# Mutating a nanobody against CbiX

The target is cobalamin biosynthesis protein CbiX from Hydrogenophilus.

Target sequence: MTATNHTAPHPEPTPRRALVLFAHGARNPEWAEPLRYAQSVLSERLPDHTVTVAFLEFLSPTLTEAVMELAPTHSEIVIVPWFVAEGGHLQRDLPQLVNNLATRYPAVQFSCFPPIGTLEPVIRAIADAVVATLSAS

Starting nanobody, numbered sequentially along the chain: QVQLVESGGGLVQAGGTLKLSCAASGSISSANFFAWYRQAPGKQRELVASISNDDHTNYADSVKGRFTISKDNAENTLYLRMNSLKPEDTAVYYCKAVKFAGGSVSKYWGQGTQVTVSS

Predicted complex (target, then binder):
């Protein structure tokens, strides 16, 4: 009998893409608990991505620190701004920070979502959640 | 209702190992998010590690590679295994469970257990 496994498992590739959930942060670390839960949900749904979180202020890591950890092992980093809308931080600081990171890590392809609160499916999900919460009372 | 009780703290030499336990009354699976926090005297409480109901884990940079969070749903217990302990790990350690539900967020804290790491 010479049968090796005819459906041999494909080797699992090292993730080439990282997804960074980028949020403002707060001094109280409990602030980030919904974001860390979202990170866990996304990690399960996107097994071909490394999913991490990063913060503008108060909590670690910062976006720069997160990218420093990811860049040696990832060829693509996608930034997801975890904000309801475009505000001063996103208008002024984020594009400049991403451009600076792209200059510092030229082997990495960077891209950046619009703020997640501006995505149509998110707007609908928020509205649905509000309706459901009112009905549960 | 979930009630949480920590145990396993104590005094240990630098480089040593401790395993913290957090026993839950009621089903630990009713929560979606579990965490260990710590607070040193005069410091703000900080996240040490978290684990979701799907076993996805996260760690503070200061403990990565040294600490391991896990849970055992059959025993209704959350764990933190702490290796290569350092004096800066000295703190009161608290377990927390969070249930994100369709109209509410429920948060449950343990009472804390002291960990002291001597040089």
């Amino acid at each position: 009998m010479t049968a090796t496994n005819h459906t041999a498992p494909h080797p699992e590739p090292t993730p080439r893409r990282a997804l960074v959930l980028f949020a403002h942060g707060a001094r109280n670390p409990e602030w980030a608990e919904p974001l860390r839960y979202a990170q866990s949900v996304l990690s399960e749904r996107l097994p071909d991505h490394t999913v991490t979180v990063a913060f503008l202020e108060f909590l670690s890591p910062t976006l720069t620190e997160a990218v420093m950890e990811l860049a040696p092992t990832h060829s693509e980093i996608v930034i997801v701004p975890w904000f309801v809308a475009e505000g001063g931080h996103l208008q002024r600081d984020l594009p400049q920070l991403v451009n600076n990171l792209a200059t510092r890590y030229p082997a990495v392809q960077f891209s950046c979502f619009p703020p997640i609160g501006t995505l149509e499916p998110v707007i609908r999900a928020i509205a649905d959640a509000v309706v459901a919460t009112l009905s549960a009372s | 209702q979930v009630q949480l009780v920590e145990s396993g703290g104590g005094l240990v030499q630098a480089g040593g190992t401790l395993k913290l336990s957090c026993a839950a009354s009621g089903s630990i699976s009713s929560a979606n998010f579990f965490a260990w926090y710590r607070q040193a005297p005069g410091k703000q409480r900080e996240l040490v590690a978290s684990i979701s109901n799907d076993d996805h884990t996260n760690y503070a940079d200061s403990v990565k590679g040294r600490f391991t969070i896990s849970k055992d749903n059959a025993e209704n217990t959350l764990y933190l295994r702490m290796n290569s302990l350092k004096p800066e790990d000295t703190a009161v350690y608290y377990c927390k469970a969070v249930k994100f539900a369709g109209g509410s967020v429920s948060k449950y804290w343990g009472q804390g257990t002291q960990v002291t790491v001597s040089s």

Every structure and binding effect here is computed rather than measured, so each is at best a reasonable guess.

## H to R at position 56

Would you expect H to R at position 56 to help this binder engage the target?

Prediction: No, it should hinder engagement severely. In the binder's CDR2 loop, H56 rests against target S40, S43 and E44. With arginine, the binder cannot be placed reliably on the target. A positive charge might seem to suit E44, but the longer side chain may not fit. The starting design remains the template, the best design so far and the basis for the next mutant.

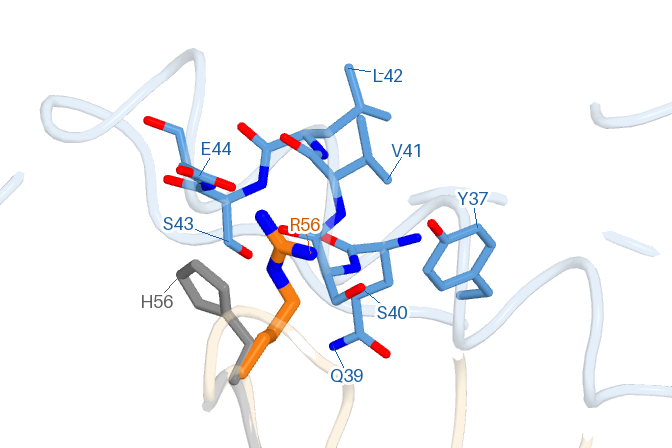
H to R at position 56, overlaid on the template's pose, with the old side chain gray, the new one orange and target residues, including S40, S43 and E44, blue. The close-ups each come from a single predicted structure, whose polar contacts are dashed; the text goes by what most predictions agree on, which may be fewer bonds.

## F to A at position 100

Does the mutant with F to A at position 100 bind the target less well than the template?

Prediction: Yes, far less well. F100, in the binder's CDR3 loop, lies against target E33, P34 and Y37. Alanine removes the ring and leaves no dependable binding arrangement, suggesting that this packing anchors the interface. F100 stays.

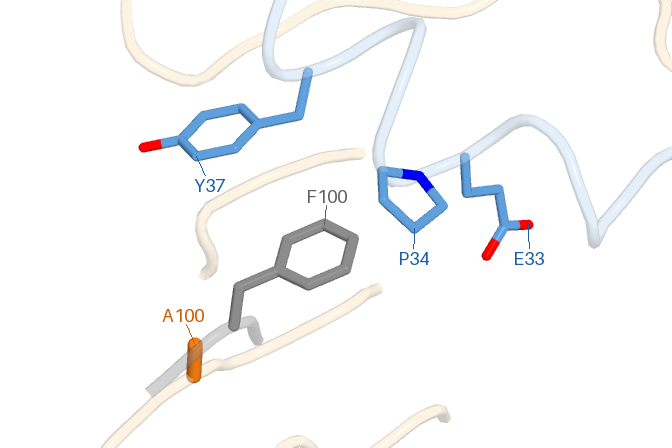
F to A at position 100, overlaid on the template's pose, with target E33, P34 and Y37.

## H to D at position 56

Does H to D at position 56 tend to improve or spoil binding?

Prediction: It tends to spoil it. Aspartate keeps histidine's contact with target S40 but loses S43 and E44, although binder S52 gains a hydrogen bond to target S40. Shorter reach and a negative charge near target E44 may both count against it. The mutation is dropped.

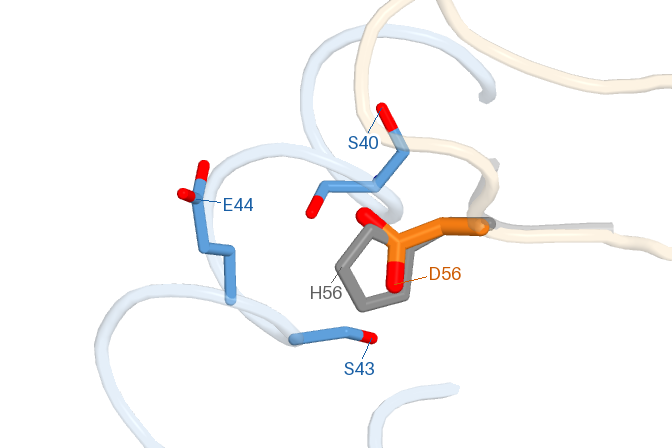
H to D at position 56, with target S40, S43 and E44.

## H to S at position 56

Does H to S at position 56 affect how the binder binds the target?

Prediction: It seems to: binding weakens. Serine also touches only target S40, giving up S43 and E44. Since it is uncharged, lost packing is a plausible explanation for both short replacements. The template keeps H56.

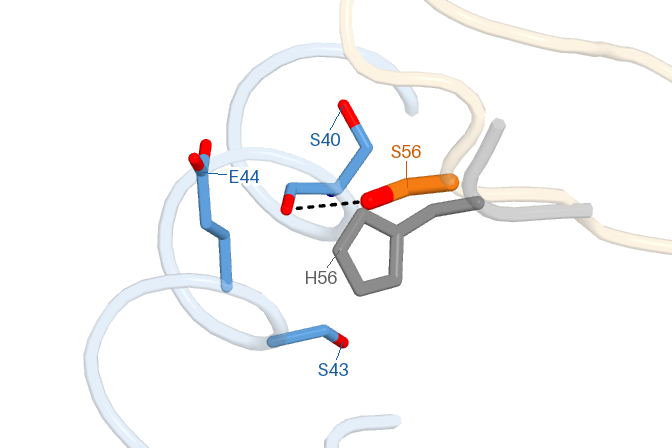
H to S at position 56, with target S40, S43 and E44.

## K to R at position 96

Would you expect K to R at position 96 to help this binder engage the target?

Prediction: Yes, it should help. Binder K96, in CDR3, forms salt bridges with target E30 and E33. Arginine keeps only the bridge and packing with E33, while binder N58 gains a hydrogen bond to target Q39. Arginine's broad, flat charged group may pair better with E33, though the contacts do not settle the cause. R96 enters the template.

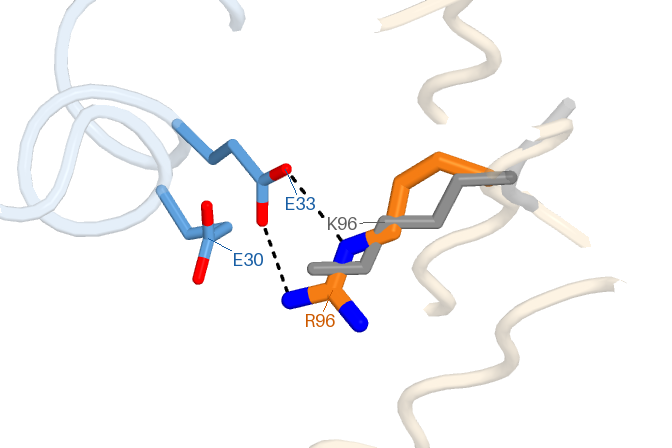
K to R at position 96, with target E30 and E33.

## V to L at position 98

Does the mutant with V to L at position 98 bind less well than the template?

Prediction: Yes, less well. Binder V98, in CDR3, only grazes target E33, whereas leucine presses against it. Binder R96 gains a salt bridge to target E30, but binder F33 and F100 lose their packing on target E33, and binder Y37 loses target E30. The extra bulk appears to displace useful neighbours, so V98 stays.

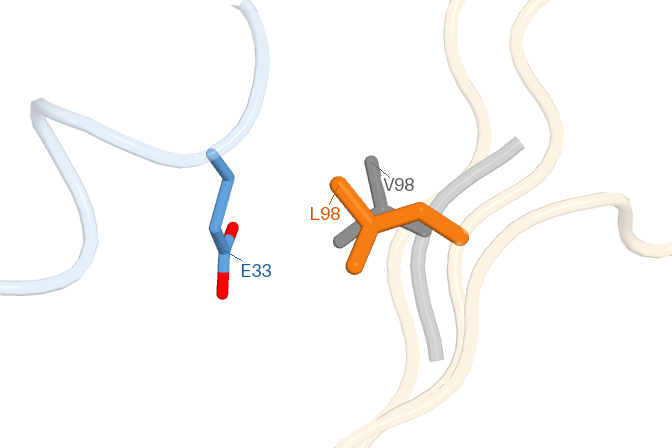
V to L at position 98, with target E33.

## S to D at position 52

Does S to D at position 52 tend to improve or spoil binding?

Prediction: It tends to spoil it badly. Binder S52, in CDR2, lightly touches target S40, and the aspartate mutant finds no convincing position on the target. There may be too little room or water here for a charged group. The template is unchanged.

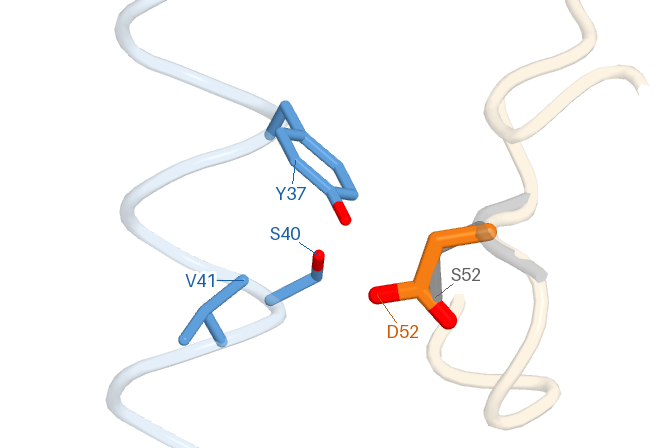
S to D at position 52, overlaid on the template's pose, with target Y37, S40 and V41.

## G to L at position 102

Does G to L at position 102 affect how the binder binds the target?

Prediction: It seems to: binding improves. In the template, G102 of CDR3 makes no consistent contact with the target. Leucine reaches target A132, probably adding a useful hydrophobic contact on that helix. L102 is carried forward with R96.

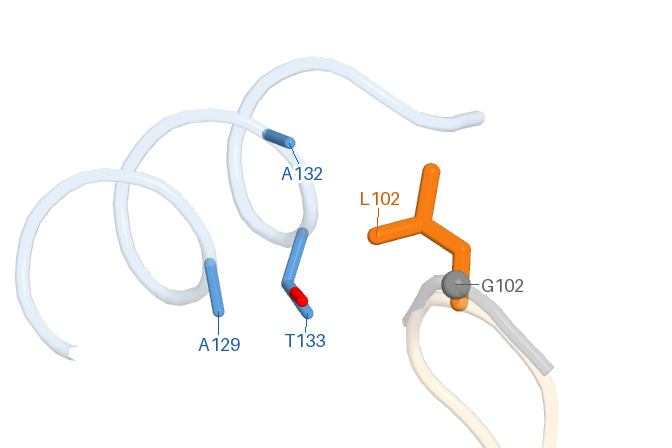
G to L at position 102, with target A129, A132 and T133.

## V to N at position 98

Would you expect V to N at position 98 to help this binder engage the target?

Prediction: No, it should greatly hinder engagement. Valine just brushes target E33, yet asparagine leaves the complex without a reliable arrangement. Together with the leucine result, this suggests that a compact, nonpolar side chain supports the surrounding binder residues. V98 is retained.

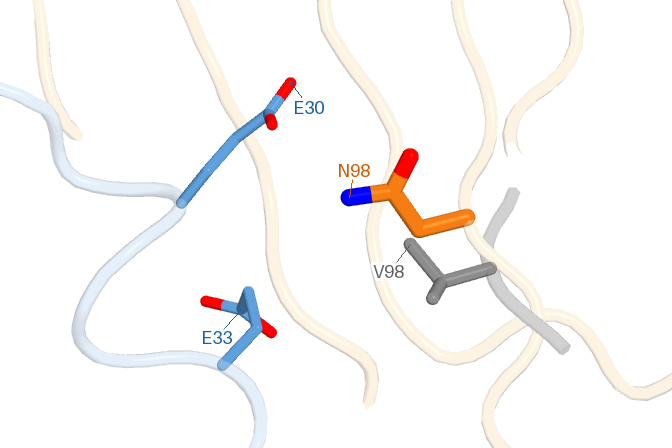
V to N at position 98, with target E30 and E33.

## N to F at position 32

Does the mutant with N to F at position 32 bind less well than the template?

Prediction: Yes, much less well. Binder N32, in CDR1, sits against target Y37. Phenylalanine holds no lasting target contact, and a salt bridge between binder R45 and target E30 disappears too. The large nonpolar ring may shift how the binder sits. N32 stays.

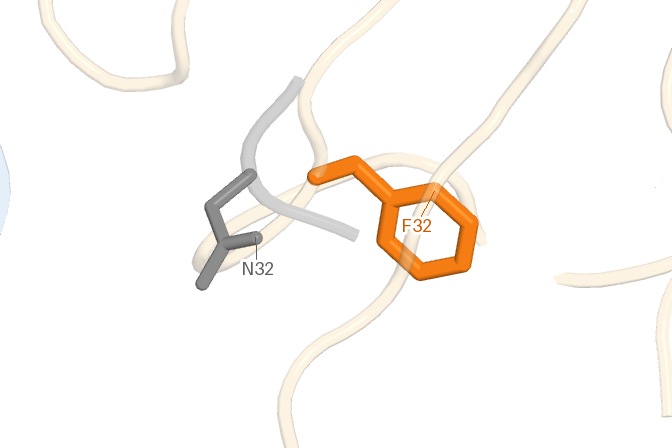
N to F at position 32, with the template overlaid on the mutant's pose and no target residue near enough to draw.

## N to H at position 32

Does N to H at position 32 tend to improve or spoil binding?

Prediction: It seems to do neither. Histidine preserves the contact with target Y37, perhaps because it is smaller and more polar than phenylalanine. Elsewhere, binder L102 gains target T133 and binder D54 no longer has its charge close to target E44, but binder F100 loses target E33. These shifts may cancel, and the mutation is not kept.

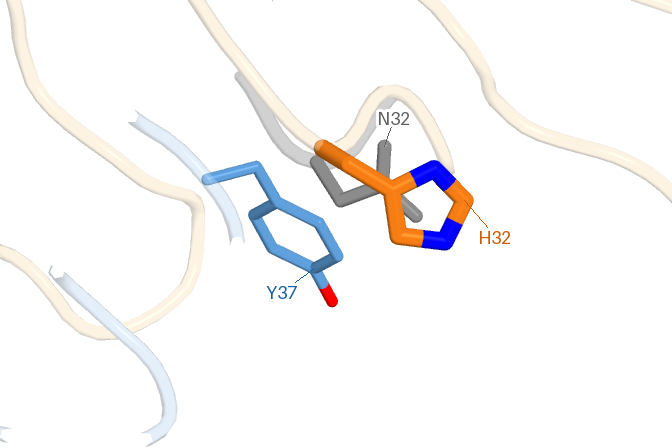
N to H at position 32, with target Y37.

## F to L at position 100

Does F to L at position 100 affect how the binder binds the target?

Prediction: It seems to: binding weakens sharply. Leucine still meets target Y37 but no longer covers E33 or P34. Binder N32 gains a hydrogen bond to target Y37, while binder R45 loses its salt bridge to target E30. Being hydrophobic is apparently not enough without sufficient reach. The template keeps F100.

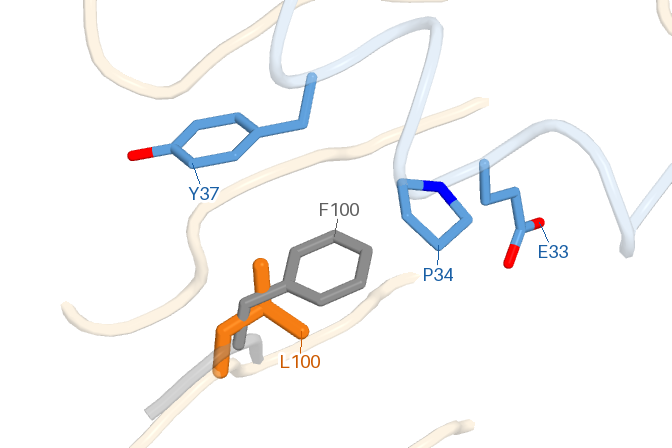
F to L at position 100, with target E33, P34 and Y37.

## T to V at position 57

Would you expect T to V at position 57 to help this binder engage the target?

Prediction: No, engagement seems unaffected. Neither residue at this CDR2 position makes steady contact with the target, so exchanging a hydroxyl for a methyl group probably matters little. T57 stays.

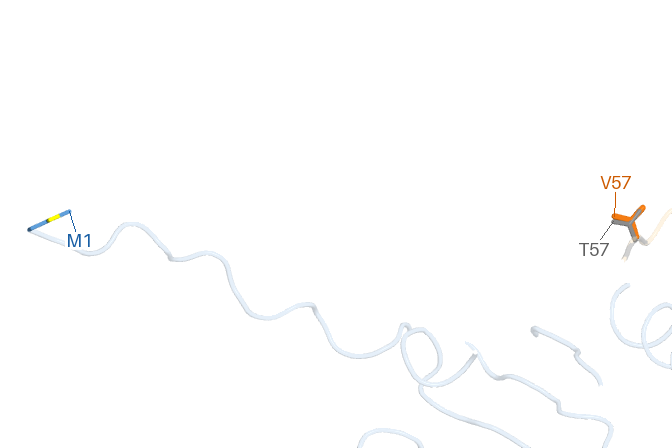
T to V at position 57, with target M1.

## L to W at position 102

Does the mutant with L to W at position 102 bind less well than the template?

Prediction: Yes, less well. Tryptophan keeps leucine's contact with target A132 and adds D128 and A129. The wider contact does not explain the decline, though the rigid ring may fit awkwardly beside the charged D128. The template keeps L102.

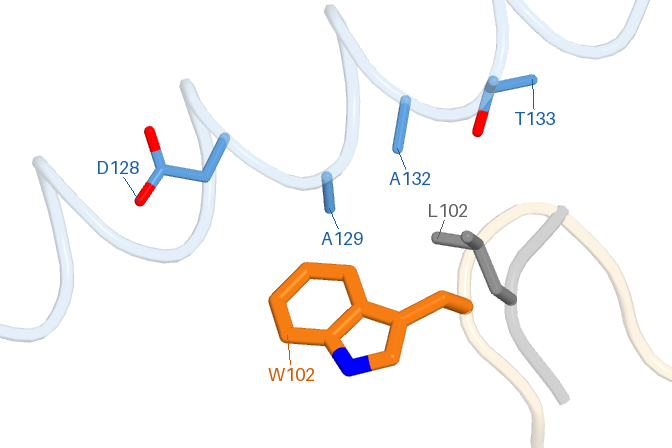
L to W at position 102, with target D128, A129, A132 and T133.

## D to L at position 54

Does D to L at position 54 tend to improve or spoil binding?

Prediction: It tends to improve it. Binder D54, in CDR2, puts a negative charge against target E44. Leucine removes that likely repulsion and nestles against both V41 and E44 of the target. The loop seems to settle more closely: binder S52 gains a hydrogen bond to target S40, and binder H56 gains one to target S43, along with packing on Q39. L54 joins R96 and L102 in the template.

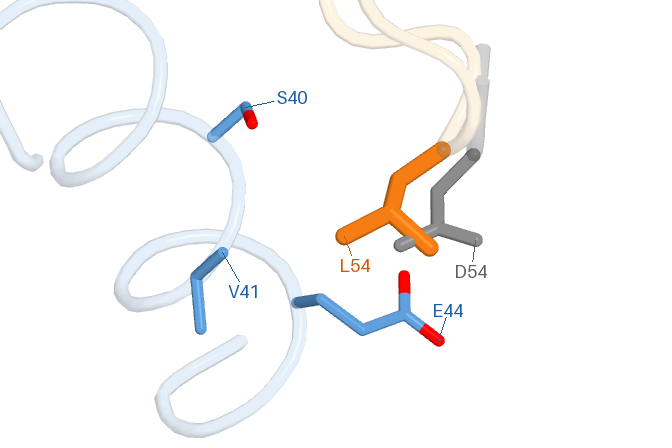
D to L at position 54, with target S40, V41 and E44.

## F to M at position 100

Does F to M at position 100 affect how the binder binds the target?

Prediction: It doesn't appear to. Methionine loses target E33 but holds P34 and Y37. Its long, flexible chain may suffice because it reaches P34, which leucine misses, although the leucine mutant comes from an earlier template. With no clear gain, F100 stays.

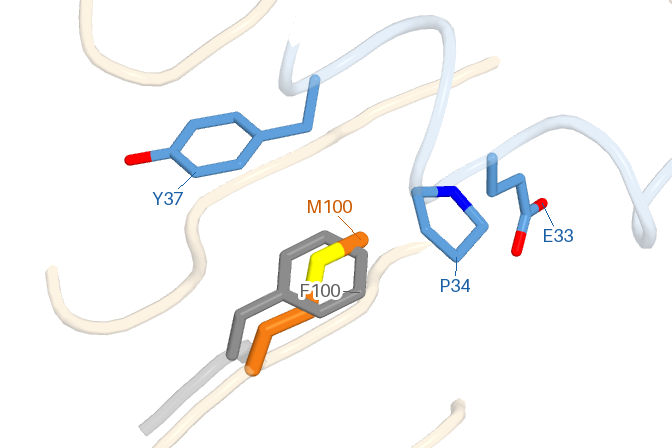
F to M at position 100, with target E33, P34 and Y37.

## N to L at position 58

Would you expect N to L at position 58 to help this binder engage the target?

Prediction: No, engagement seems unaffected. In this template, N58 of CDR2 only skims target R36. Leucine lies against target R36 and Q39, and binder N53 gains a hydrogen bond to target Y37. Why these additions bring no clear benefit is not evident from the contacts. The mutation is left out.

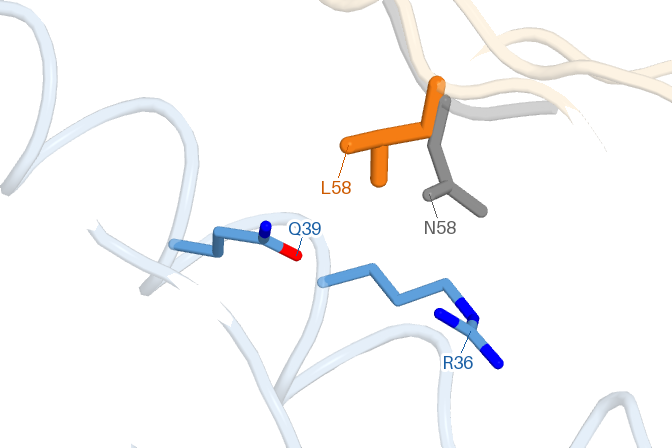
N to L at position 58, with target R36 and Q39.

## The resulting design

The best design combines D to L at position 54, K to R at position 96 and G to L at position 102. It is predicted to bind far better than the starting nanobody, with a confidently modelled interface.

Final sequence: QVQLVESGGGLVQAGGTLKLSCAASGSISSANFFAWYRQAPGKQRELVASISNLDHTNYADSVKGRFTISKDNAENTLYLRMNSLKPEDTAVYYCRAVKFALGSVSKYWGQGTQVTVSS

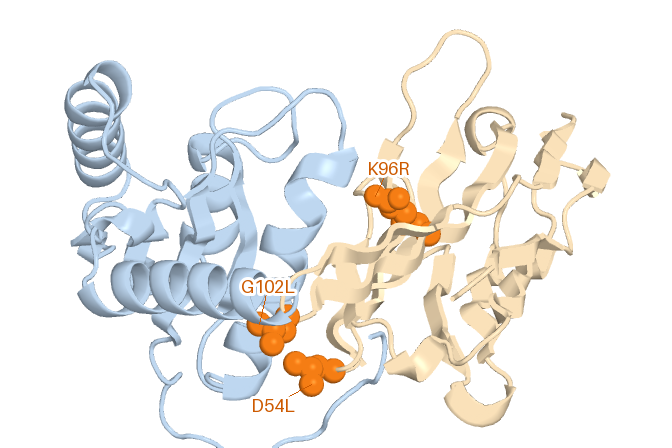
The final complex, with the target pale blue, the binder pale orange and the mutated side chains L54, R96 and L102 as orange spheres.

## What this target wants from a binder

The predictions favor a binder that covers the target's helical stretch from P29 to E44. Binder position 100 needs a hydrophobic side chain that spans target P34 and Y37, either phenylalanine or methionine. Arginine at 96 pairs with target E33, while leucine suits both 54, against target V41 and E44, and 102, against target A132. Binder S52 and H56 supply hydrogen bonds to target S40 and S43, and asparagine or histidine at 32 meets target Y37. Binder F33, Y37, L47 and W109 also line the interface, though no mutant tests them.

On the binder, the predictions argue against aspartate at 52, 54 or 56, serine or arginine at 56, and alanine or leucine at 100. They also favor keeping the compact valine at 98 and avoiding phenylalanine at 32 and tryptophan at 102. A side chain that fits without disturbing its neighbours appears to matter more than one that simply touches more of the target.